The target was an Spx/MgsR family RNA polymerase-binding regulatory protein from Cyclobacteriaceae: MKKLSVFGIKNCNTMKKTFDFLNENNIPYQFIDYKKQAPDVALLEKFLEKVSLESLINKKGTTYKKLNEEDKQKMESENSALNMLSSNSSMIKRPIIEFPNGDLVLGFEPEKILSKVV

The starting binder was a nanobody (VHH) of 122 residues: QVQLVESGGGLVQAGGSLRLSCAASGSLSSFSYVGWYRQAPGKQRELVAVIFKSGPTRYADSVEGRSTISSDNAKNTVYLQLSSLKPEDTAVYYCNALEAPSSGSGELYQYWGQGTQVTVSS

Co-folded model of the target and the binder:
Amino acid sequence: MKKLSVFGIKNCNTMKKTFDFLNENNIPYQFIDYKKQAPDVALLEKFLEKVSLESLINKKGTTYKKLNEEDKQKMESENSALNMLSSNSSMIKRPIIEFPNGDLVLGFEPEKILSKVV
Amino acid sequence: QVQLVESGGGLVQAGGSLRLSCAASGSLSSFSYVGWYRQAPGKQRELVAVIFKSGPTRYADSVEGRSTISSDNAKNTVYLQLSSLKPEDTAVYYCNALEAPSSGSGELYQYWGQGTQVTVSS
């Protein structure tokens, strides 16, 4: 079975849960660490072929919460949001799991993950 | 704590059939899915079949067309019917369940049974 691609930031409880689930269920994956390989706009545009901009944004972290109202408005349009997300990877939803067929699962959703690997 | 208990394993000749049972100590509605895994000697544990709370079933390629997973919610039991058994199906079969997300907890819990041996002789 071809490997999944798991995008995110390594030091995160949700990422640990994701890795633990994949390992416990023997699901092969490669991890793409935003801190080692910054996501460019082209990657984010690829994600937007499958998911909405709103679903791609992590609004719960301190980086998003520290944005002023003008910058929060910029996050509502694709062009300006992608540039901000590319520069601030902590505002990108994590994990993003890309399956060999190009399907995406956003966040730790073990039922959805398992349904796509069998 | 939920407990899963497998039964129905045994020795069977090639071409034969077995029905494995996984009895849960609690309601099946508390799980997002229940699945069967197997581990042959010297191999990693692999998924065999899964039934989701919403109803869909999925099967590994190695058993597709030769297996059926089903549930009996009244008995809190999930079944795996295996047919046309081959020596390659010899393994310990494990029941696995994932707790459905509920009530404010961020933690999802997997449960595993102790396993039941299936041995297919030629």
């Amino acid at each position: 079975m071809k490997k999944l691609s798991v995008f995110g930031i390594k030091n995160c409880n949700t990422m640990k849960k994701t890795f633990d689930f994949l390992n416990e269920n023997n699901i092969p994956y490669q991890f793409i660490d935003y801190k080692k390989q910054a996501p460019d706009v082209a990657l984010l545009e690829k994600f937007l072929e499958k998911v909405s901009l709103e679903s791609l944004i992590n609004k719960k972290g301190t980086t998003y919460k520290k944005l002023n109202e003008e910058d929060k408005q910029k996050m509502e349009s694709e062009n300006s949001a992608l540039n901000m997300l590319s520069s601030n990877s902590s505002m990108i939803k994590r994990p993003i799991i890309e399956f060999p067929n190009g399907d995406l699962v956003l966040g730790f959703e073990p039922e959805k993950i398992l349904s796509k690997v069998v | 704590q939920v407990q899963l208990v497998e039964s129905g394993g045994g020795l069977v000749q090639a071409g034969g059939s077995l029905r494995l049972s996984c009895a849960a100590s609690g309601s099946l509605s508390s799980f997002s899915y229940v699945g069967w895994y197997r581990q042959a000697p010297g191999k990693q544990r692999e998924l065999v079949a899964v039934i989701f709370k919403s109803g869909p079933t999925r099967y590994a390629d190695s058993v597709e067309g030769r297996s059926t997973i089903s549930s009996d919610n009244a008995k809190n039991t999930v079944y795996l019917q295996l047919s046309s058994l081959k020596p390659e199906d010899t393994a310990v079969y494990y029941c696995n369940a994932l707790e459905a997300p509920s009530s404010g907890s961020g933690e999802l819990y997997q449960y595993w049974g102790q396993g039941t041996q299936v041995t297919v002789s030629s």

The site on the target was largely helical. One side comprised Thr14, Lys17, Phe21, Glu24 and Asn25, followed by Asn26 in a loop. The other ran from the loop residues Phe108 and Glu109, through helical Pro110, Glu111, Leu114, Ser115 and Val117, to the terminal Val118. The surface thus mixed hydrophobic side chains with polar groups and charges of both signs.

All structures and outcomes here were computed predictions, not measurements. Residues were numbered sequentially along each chain, without an antibody numbering scheme. Each mutant was made from, and compared with, the best design so far, called the incumbent. The first incumbent was the starting nanobody, which could not be placed on the target with confidence.

## Mutant 1

The changes p.Ser32Met in CDR1, the binder's first complementarity-determining loop, and p.Ser54Thr and p.Arg58Gln in CDR2 together lowered predicted affinity. They replaced a small hydroxyl side chain with a long hydrophobic one, added a branch at position 54 and removed a positive charge. Neither design had a reliable pose, so contacts could not explain the loss.

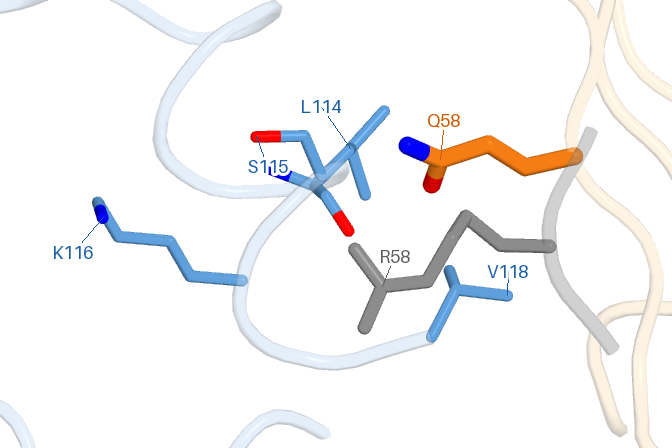
The binder change p.Arg58Gln is shown with target Leu114, Ser115, Lys116 and Val118, with the old side chain gray, the new one orange and target residues blue. Dashes in these pictures mark polar contacts in a single prediction; only those that persist from model to model count as bonds in the text.

## Mutant 2

Combining p.Tyr33Ile in CDR1 with p.Val50Ile and p.Arg58Trp in CDR2 was expected to hurt. All three made the binder more hydrophobic. Such surface generally pays only when it is buried against a matching patch, and no dependable placement emerged here.

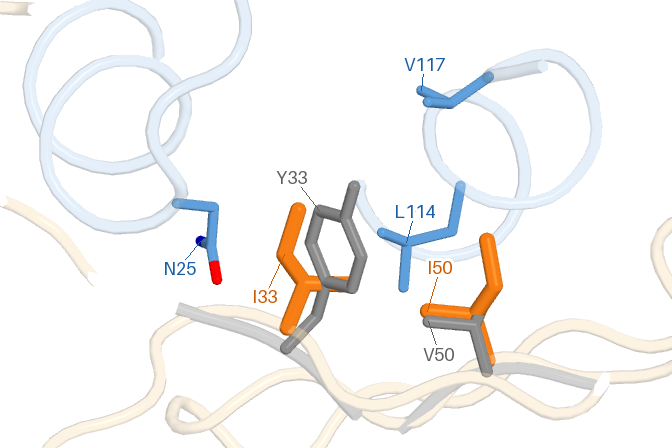
The changes p.Tyr33Ile and p.Val50Ile appear with target Asn25, Leu114 and Val117, the old binder laid onto the new pose.

## Mutant 3

With p.Lys53Ser alone, predicted affinity stayed about level. Trading this long, charged CDR2 side chain for a small neutral one left the pose as uncertain as before, and the change was not kept.

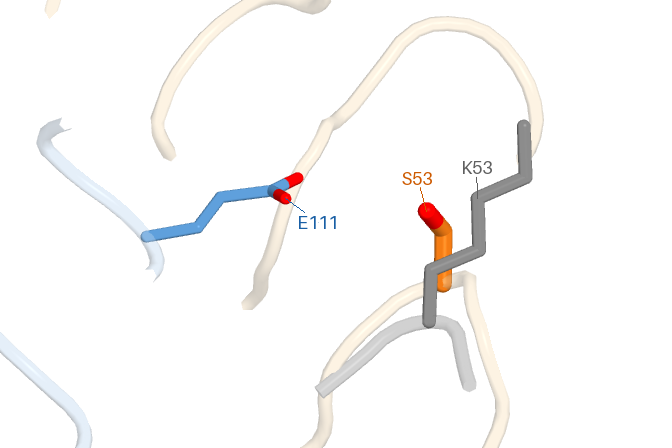
The change p.Lys53Ser is drawn with target Glu111.

## Mutant 4

Predicted affinity fell when p.Phe52His and p.Arg58Tyr in CDR2 were joined by p.Gly106Gln in CDR3. One ring became more polar, another replaced a charge, and a flexible glycine gained a side chain. Without a trustworthy pose before or after, the cause remained open.

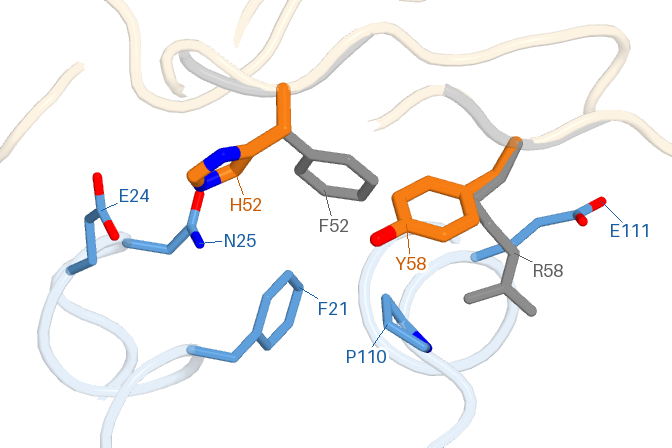
With the old binder laid onto the new pose, p.Phe52His and p.Arg58Tyr are shown with target Phe21, Glu24, Asn25, Pro110 and Glu111.

## Mutant 5

This mutant carried p.Tyr33Phe, p.Phe52Tyr and p.Leu98Lys, one change in each CDR, and was expected to hurt binding. The aromatic swaps removed a hydroxyl from one ring and added one to another, while lysine put a charge at a hydrophobic position. No reliable contacts showed which mattered.

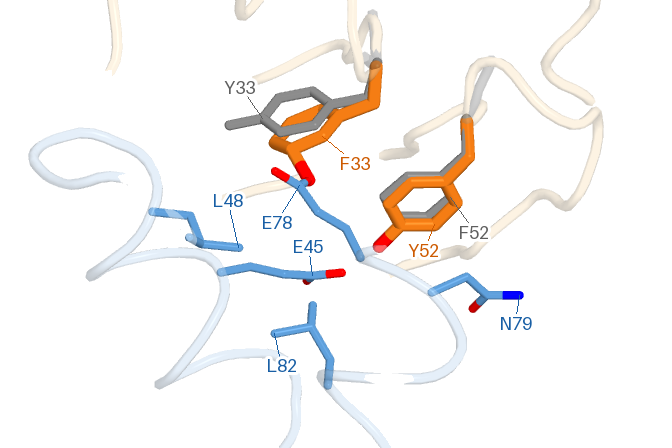
The changes p.Tyr33Phe and p.Phe52Tyr appear with target Glu45, Leu48, Glu78, Asn79 and Leu82, the old binder superposed on the new pose.

## Mutant 6

On its own, p.Tyr33Met lowered predicted affinity. The single change showed that tyrosine was preferred to flexible methionine at this CDR1 position, although the unresolved pose offered no structural reason.

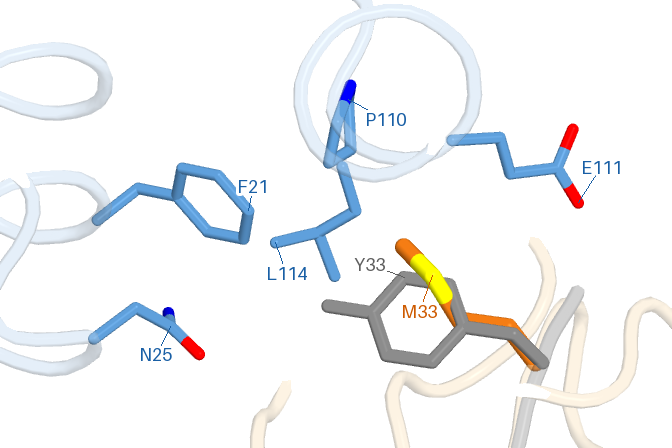
The change p.Tyr33Met is shown with target Phe21, Asn25, Pro110, Glu111 and Leu114.

## Mutant 7

Together, p.Ser32Tyr, p.Phe52Gly and p.Gly106Pro were expected to hurt. They added a ring to CDR1, removed one from CDR2 and constrained the CDR3 backbone. Placement was again too uncertain to interpret, and the starting nanobody remained the incumbent.

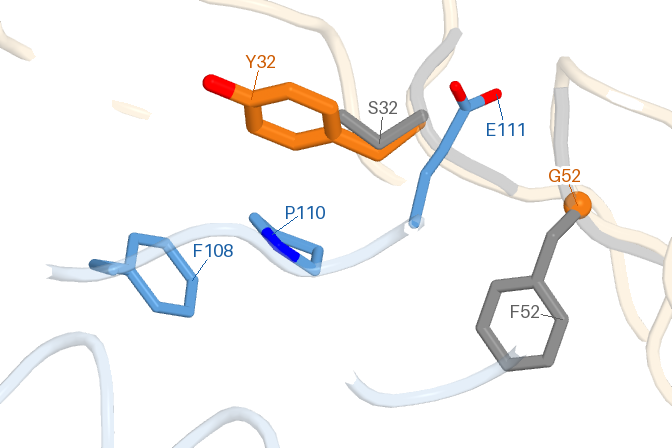
The changes p.Phe52Gly and p.Ser32Tyr are drawn with target Phe108, Pro110 and Glu111, the old binder laid onto the new pose.

## Mutant 8

With p.Ser54Asp in CDR2 and p.Ala100Arg and p.Ser103Pro in CDR3, predicted affinity rose sharply. The binder now had a confident pose. Its Arg100 lay against target Pro110 and formed a salt bridge with target Glu111. Arginine suits such a spot because its hydrocarbon stem can rest on a proline ring while its charged tip reaches a carboxylate, which is beyond alanine.

Binder Asp54 and Pro103 made no consistent contact with the target. Arg100 therefore offered the most direct explanation, but it was not tested alone, and the other changes might have shaped their loops. All three were carried forward in the new incumbent.

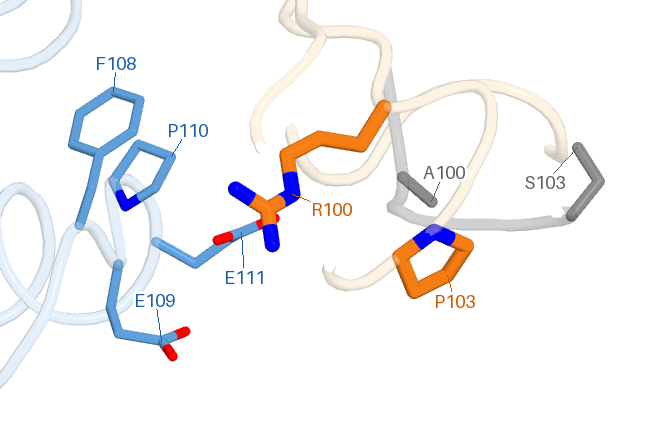
The changes p.Ala100Arg and p.Ser103Pro are shown with target Phe108, Glu109, Pro110 and Glu111.

## Mutant 9

The set p.Phe52Trp, p.Arg100Lys and p.Gln110Asn caused a steep fall in predicted affinity. In the incumbent, binder Phe52 rested against target Glu111 and Ser115, and binder Arg100 paired with the same glutamate. Binder Gln110, in CDR3, lay against target Phe21 and Glu24 and hydrogen-bonded to Glu24 and Asn25.

The mutant had no reliable pose. Each change preserved chemical class but altered size or reach, suggesting that geometry mattered at one or more of these positions. Even conservative changes can be costly at an interface.

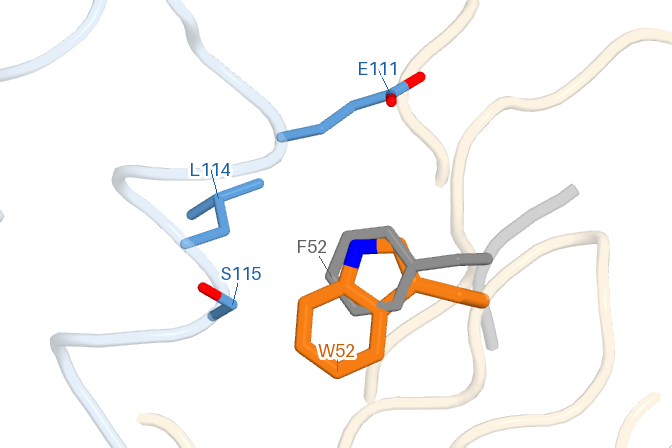
The change p.Phe52Trp appears with target Glu111, Leu114 and Ser115.

## Mutant 10

By itself, p.Phe52His was expected to hurt badly. With phenylalanine no longer against target Glu111 and Ser115, confidence in the whole pose was lost. Those target residues are polar, but their carbon atoms still offer a surface for a ring to cover. The smaller, more polar histidine probably covered it less well.

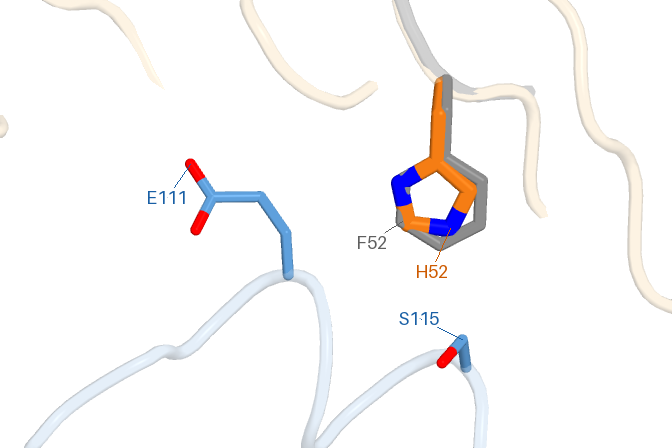
The change p.Phe52His is shown with target Glu111 and Ser115, the mutant laid onto the earlier design's pose.

## Mutant 11

Predicted affinity dropped far below the incumbent's with p.Tyr33Asn, p.Tyr59Trp and p.Gly106Pro. Binder Tyr33 had been seated against target Glu111 and Leu114, while binder Tyr59 in CDR2 only grazed target Val118. The backbone of binder Gly106 had hydrogen-bonded to target Lys17.

The mutant could not be placed confidently. Losing the ring at position 33 was a plausible cause, but the bulkier tryptophan or a proline-constrained CDR3 could also have contributed.

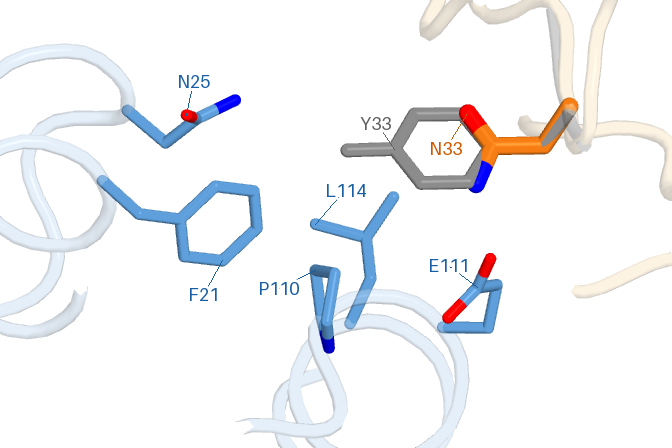
With the mutant laid onto the earlier design's pose, p.Tyr33Asn is drawn with target Phe21, Asn25, Pro110, Glu111 and Leu114.

## Mutant 12

The combination of p.Tyr33Lys, p.Arg100Leu and p.Gly106Ala was expected to hurt greatly. It put a charge where the binder's tyrosine had met target Leu114, and leucine could not reproduce the salt bridge to target Glu111. In principle the new lysine might have paired with that glutamate, but no dependable pose emerged. The loss could not be assigned to any one change.

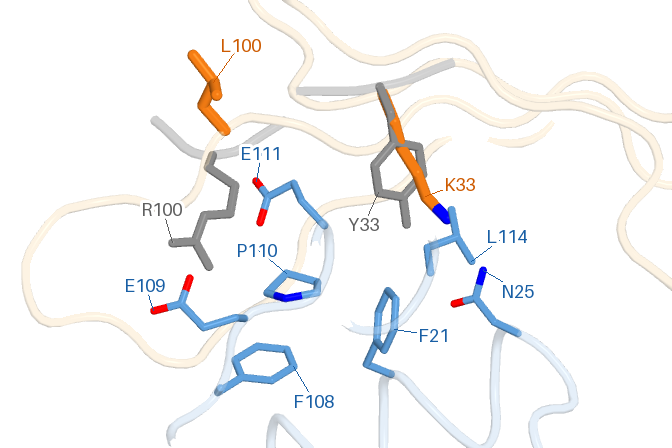
The changes p.Tyr33Lys and p.Arg100Leu appear with target residues including Pro110, Glu111 and Leu114, the mutant superposed on the earlier design's pose.

## Mutant 13

The single change p.Arg58Lys left predicted affinity essentially unchanged. Binder Arg58 had leaned on target Val118 and hydrogen-bonded to the backbone of target Ser115 and Val118. Lysine kept the packing without the hydrogen bonds, suggesting that those bonds added little, perhaps because water could satisfy the same groups. The incumbent kept its arginine.

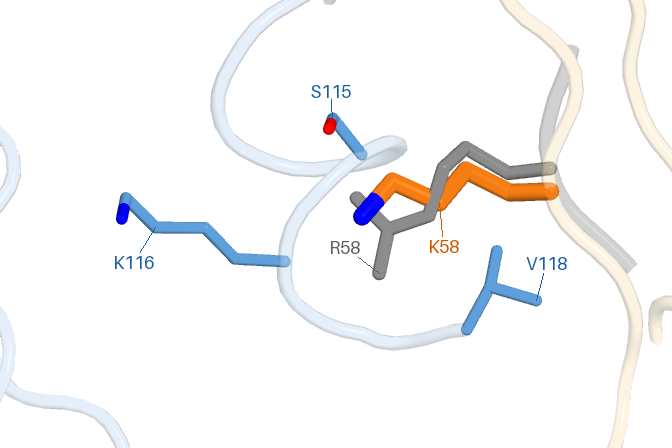
The change p.Arg58Lys is shown with target Ser115, Lys116 and Val118.

## Mutant 14

After p.Arg58Tyr, p.Arg100Phe and p.Gly106Asp, predicted affinity fell heavily, and the pose became uncertain. The binder lost both the arginine beside target Val118 and the one paired with target Glu111, while an acid replaced the glycine near target Lys17.

Lysine, leucine and phenylalanine at binder position 100 had now each accompanied a large loss. That pattern pointed to a need for arginine, although every replacement had come with other changes.

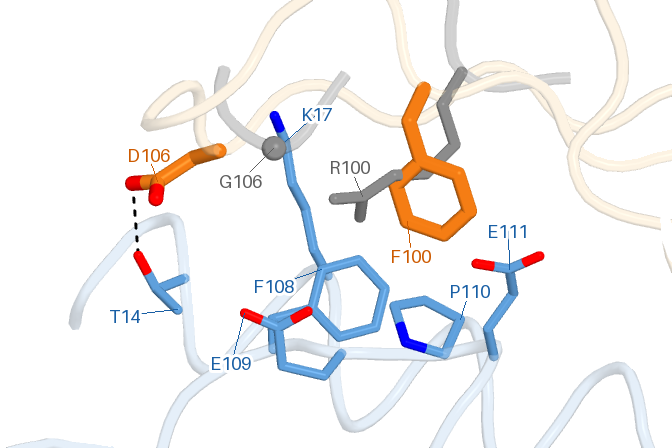
The changes p.Arg100Phe and p.Gly106Asp are drawn with target residues including Thr14, Lys17, Pro110 and Glu111.

## Mutant 15

In CDR3, p.Leu108Ile was expected to help. Both leucine and isoleucine nestled against the target's Phe108, and the backbone hydrogen bond from binder Gly106 to target Lys17 disappeared, so the contacts did not readily explain the gain. Isoleucine branches closer to the backbone and may have fitted the ring better or altered the loop's shape. This mutant became the incumbent.

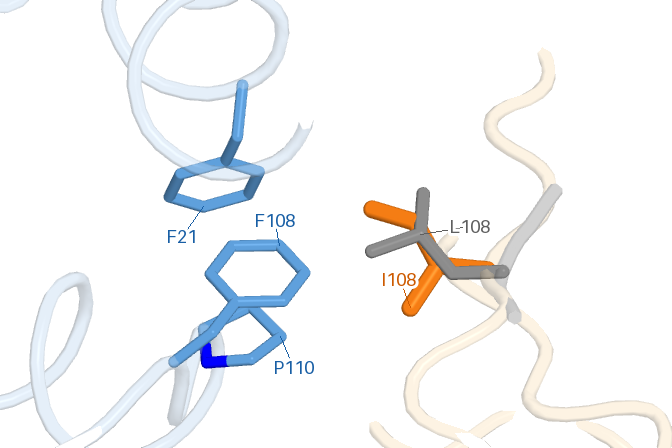
The binder change p.Leu108Ile appears with target Phe21, Phe108 and Pro110.

## Mutant 16

The CDR3 changes p.Gly106Glu, p.Glu107Asp and p.Tyr109Val raised predicted affinity. Beforehand, binder Gly106 only brushed target Lys17 and Phe108, and binder Glu107 made marginal contact with that lysine. Afterwards, binder Glu106 lay against target Thr14 and hydrogen-bonded to it, while binder Asp107 formed a salt bridge with target Lys17. Neither residue at binder position 109 touched the target consistently.

The gain plausibly came from turning glancing contacts into defined polar ones. Aspartate carries the same charge as glutamate, so its salt bridge suggested better positioning. None of the changes was isolated, and all three passed into the new incumbent.

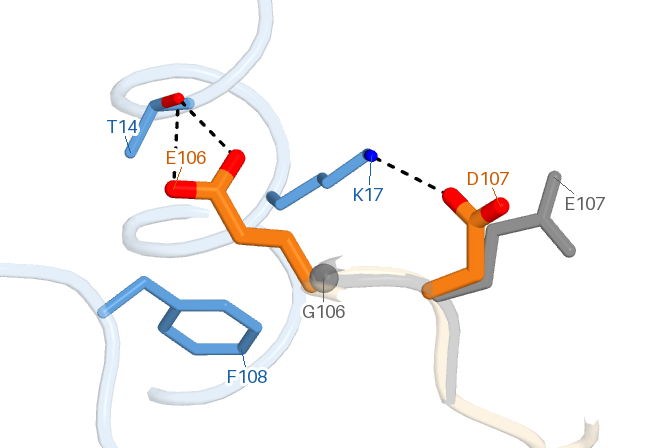
The changes p.Gly106Glu and p.Glu107Asp are shown with target Thr14, Lys17 and Phe108.

## Mutant 17

Introducing p.Ser32Ala, p.Phe52Asn and p.Tyr59Asn was expected to hurt severely. In the incumbent, binder Ser32 hydrogen-bonded to target Glu111, binder Phe52 covered target Glu111, Leu114 and Ser115, and binder Tyr59 skimmed target Val118. The mutant lacked the serine hydroxyl and both rings, and had no reliable pose. Given the result of p.Phe52His, losing the phenylalanine might have been enough, though the other changes could have added to the damage. None was kept.

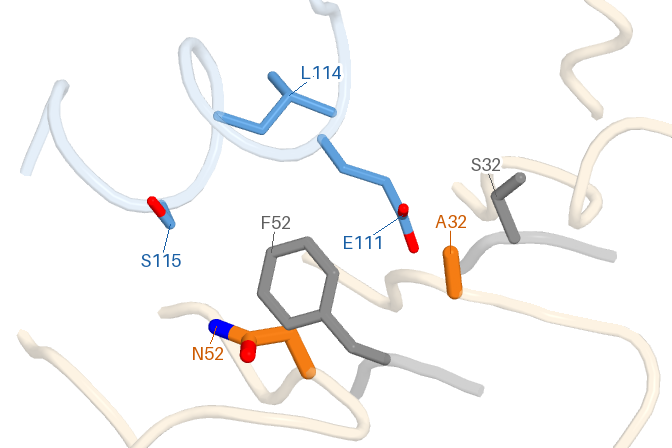
The changes p.Phe52Asn and p.Ser32Ala appear with target Glu111, Leu114 and Ser115.

## The resulting design

The best design overall was mutant 16: QVQLVESGGGLVQAGGSLRLSCAASGSLSSFSYVGWYRQAPGKQRELVAVIFKDGPTRYADSVEGRSTISSDNAKNTVYLQLSSLKPEDTAVYYCNALERPSPGSEDIVQYWGQGTQVTVSS

It carried p.Ser54Asp, p.Ala100Arg, p.Ser103Pro, p.Gly106Glu, p.Glu107Asp, p.Leu108Ile and p.Tyr109Val. Its predicted affinity was far above that of the start, and its interface was modelled with confidence.

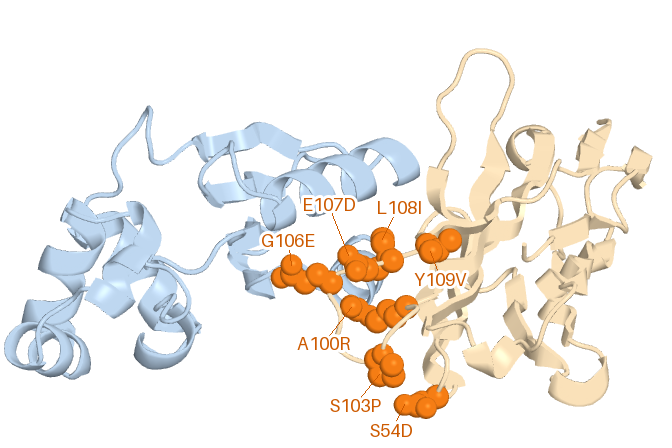
The whole final complex is shown with the target pale blue, the binder pale orange and side chains that differ from the start as orange spheres.

## What the predictions favored

The predictions favored a binder that surrounded target Glu111 and covered the hydrophobic surface beside it. Binder Arg100 supplied the opposite charge, Ser32 a hydrogen bond, and Tyr33 and Phe52 aromatic rings that also reached target Leu114. The evidence was most direct for Phe52, where a single change caused a large loss. Aliphatic binder residues completed the cover, with Leu47 and Val50 on target Leu114, Leu98 on target Phe21 and Pro110, and Ile108, preferred to leucine, on target Phe108.

Toward target Thr14 and Lys17, the favored CDR3 presented the acidic pair Glu106 and Asp107. Around target Glu24, Asn25 and Asn26, hydrogen bonds came from binder Gln110 and the framework residues Tyr37, Arg45 and Trp112, although the framework was never varied. Binder position 58 accepted either arginine or lysine against target Val118.

The predictions argued against a smaller, polar residue at binder position 52 and against giving up Tyr33. With less certainty, because those changes came in groups, they also disfavored replacing Arg100, shortening Gln110 or removing the hydroxyl of Ser32.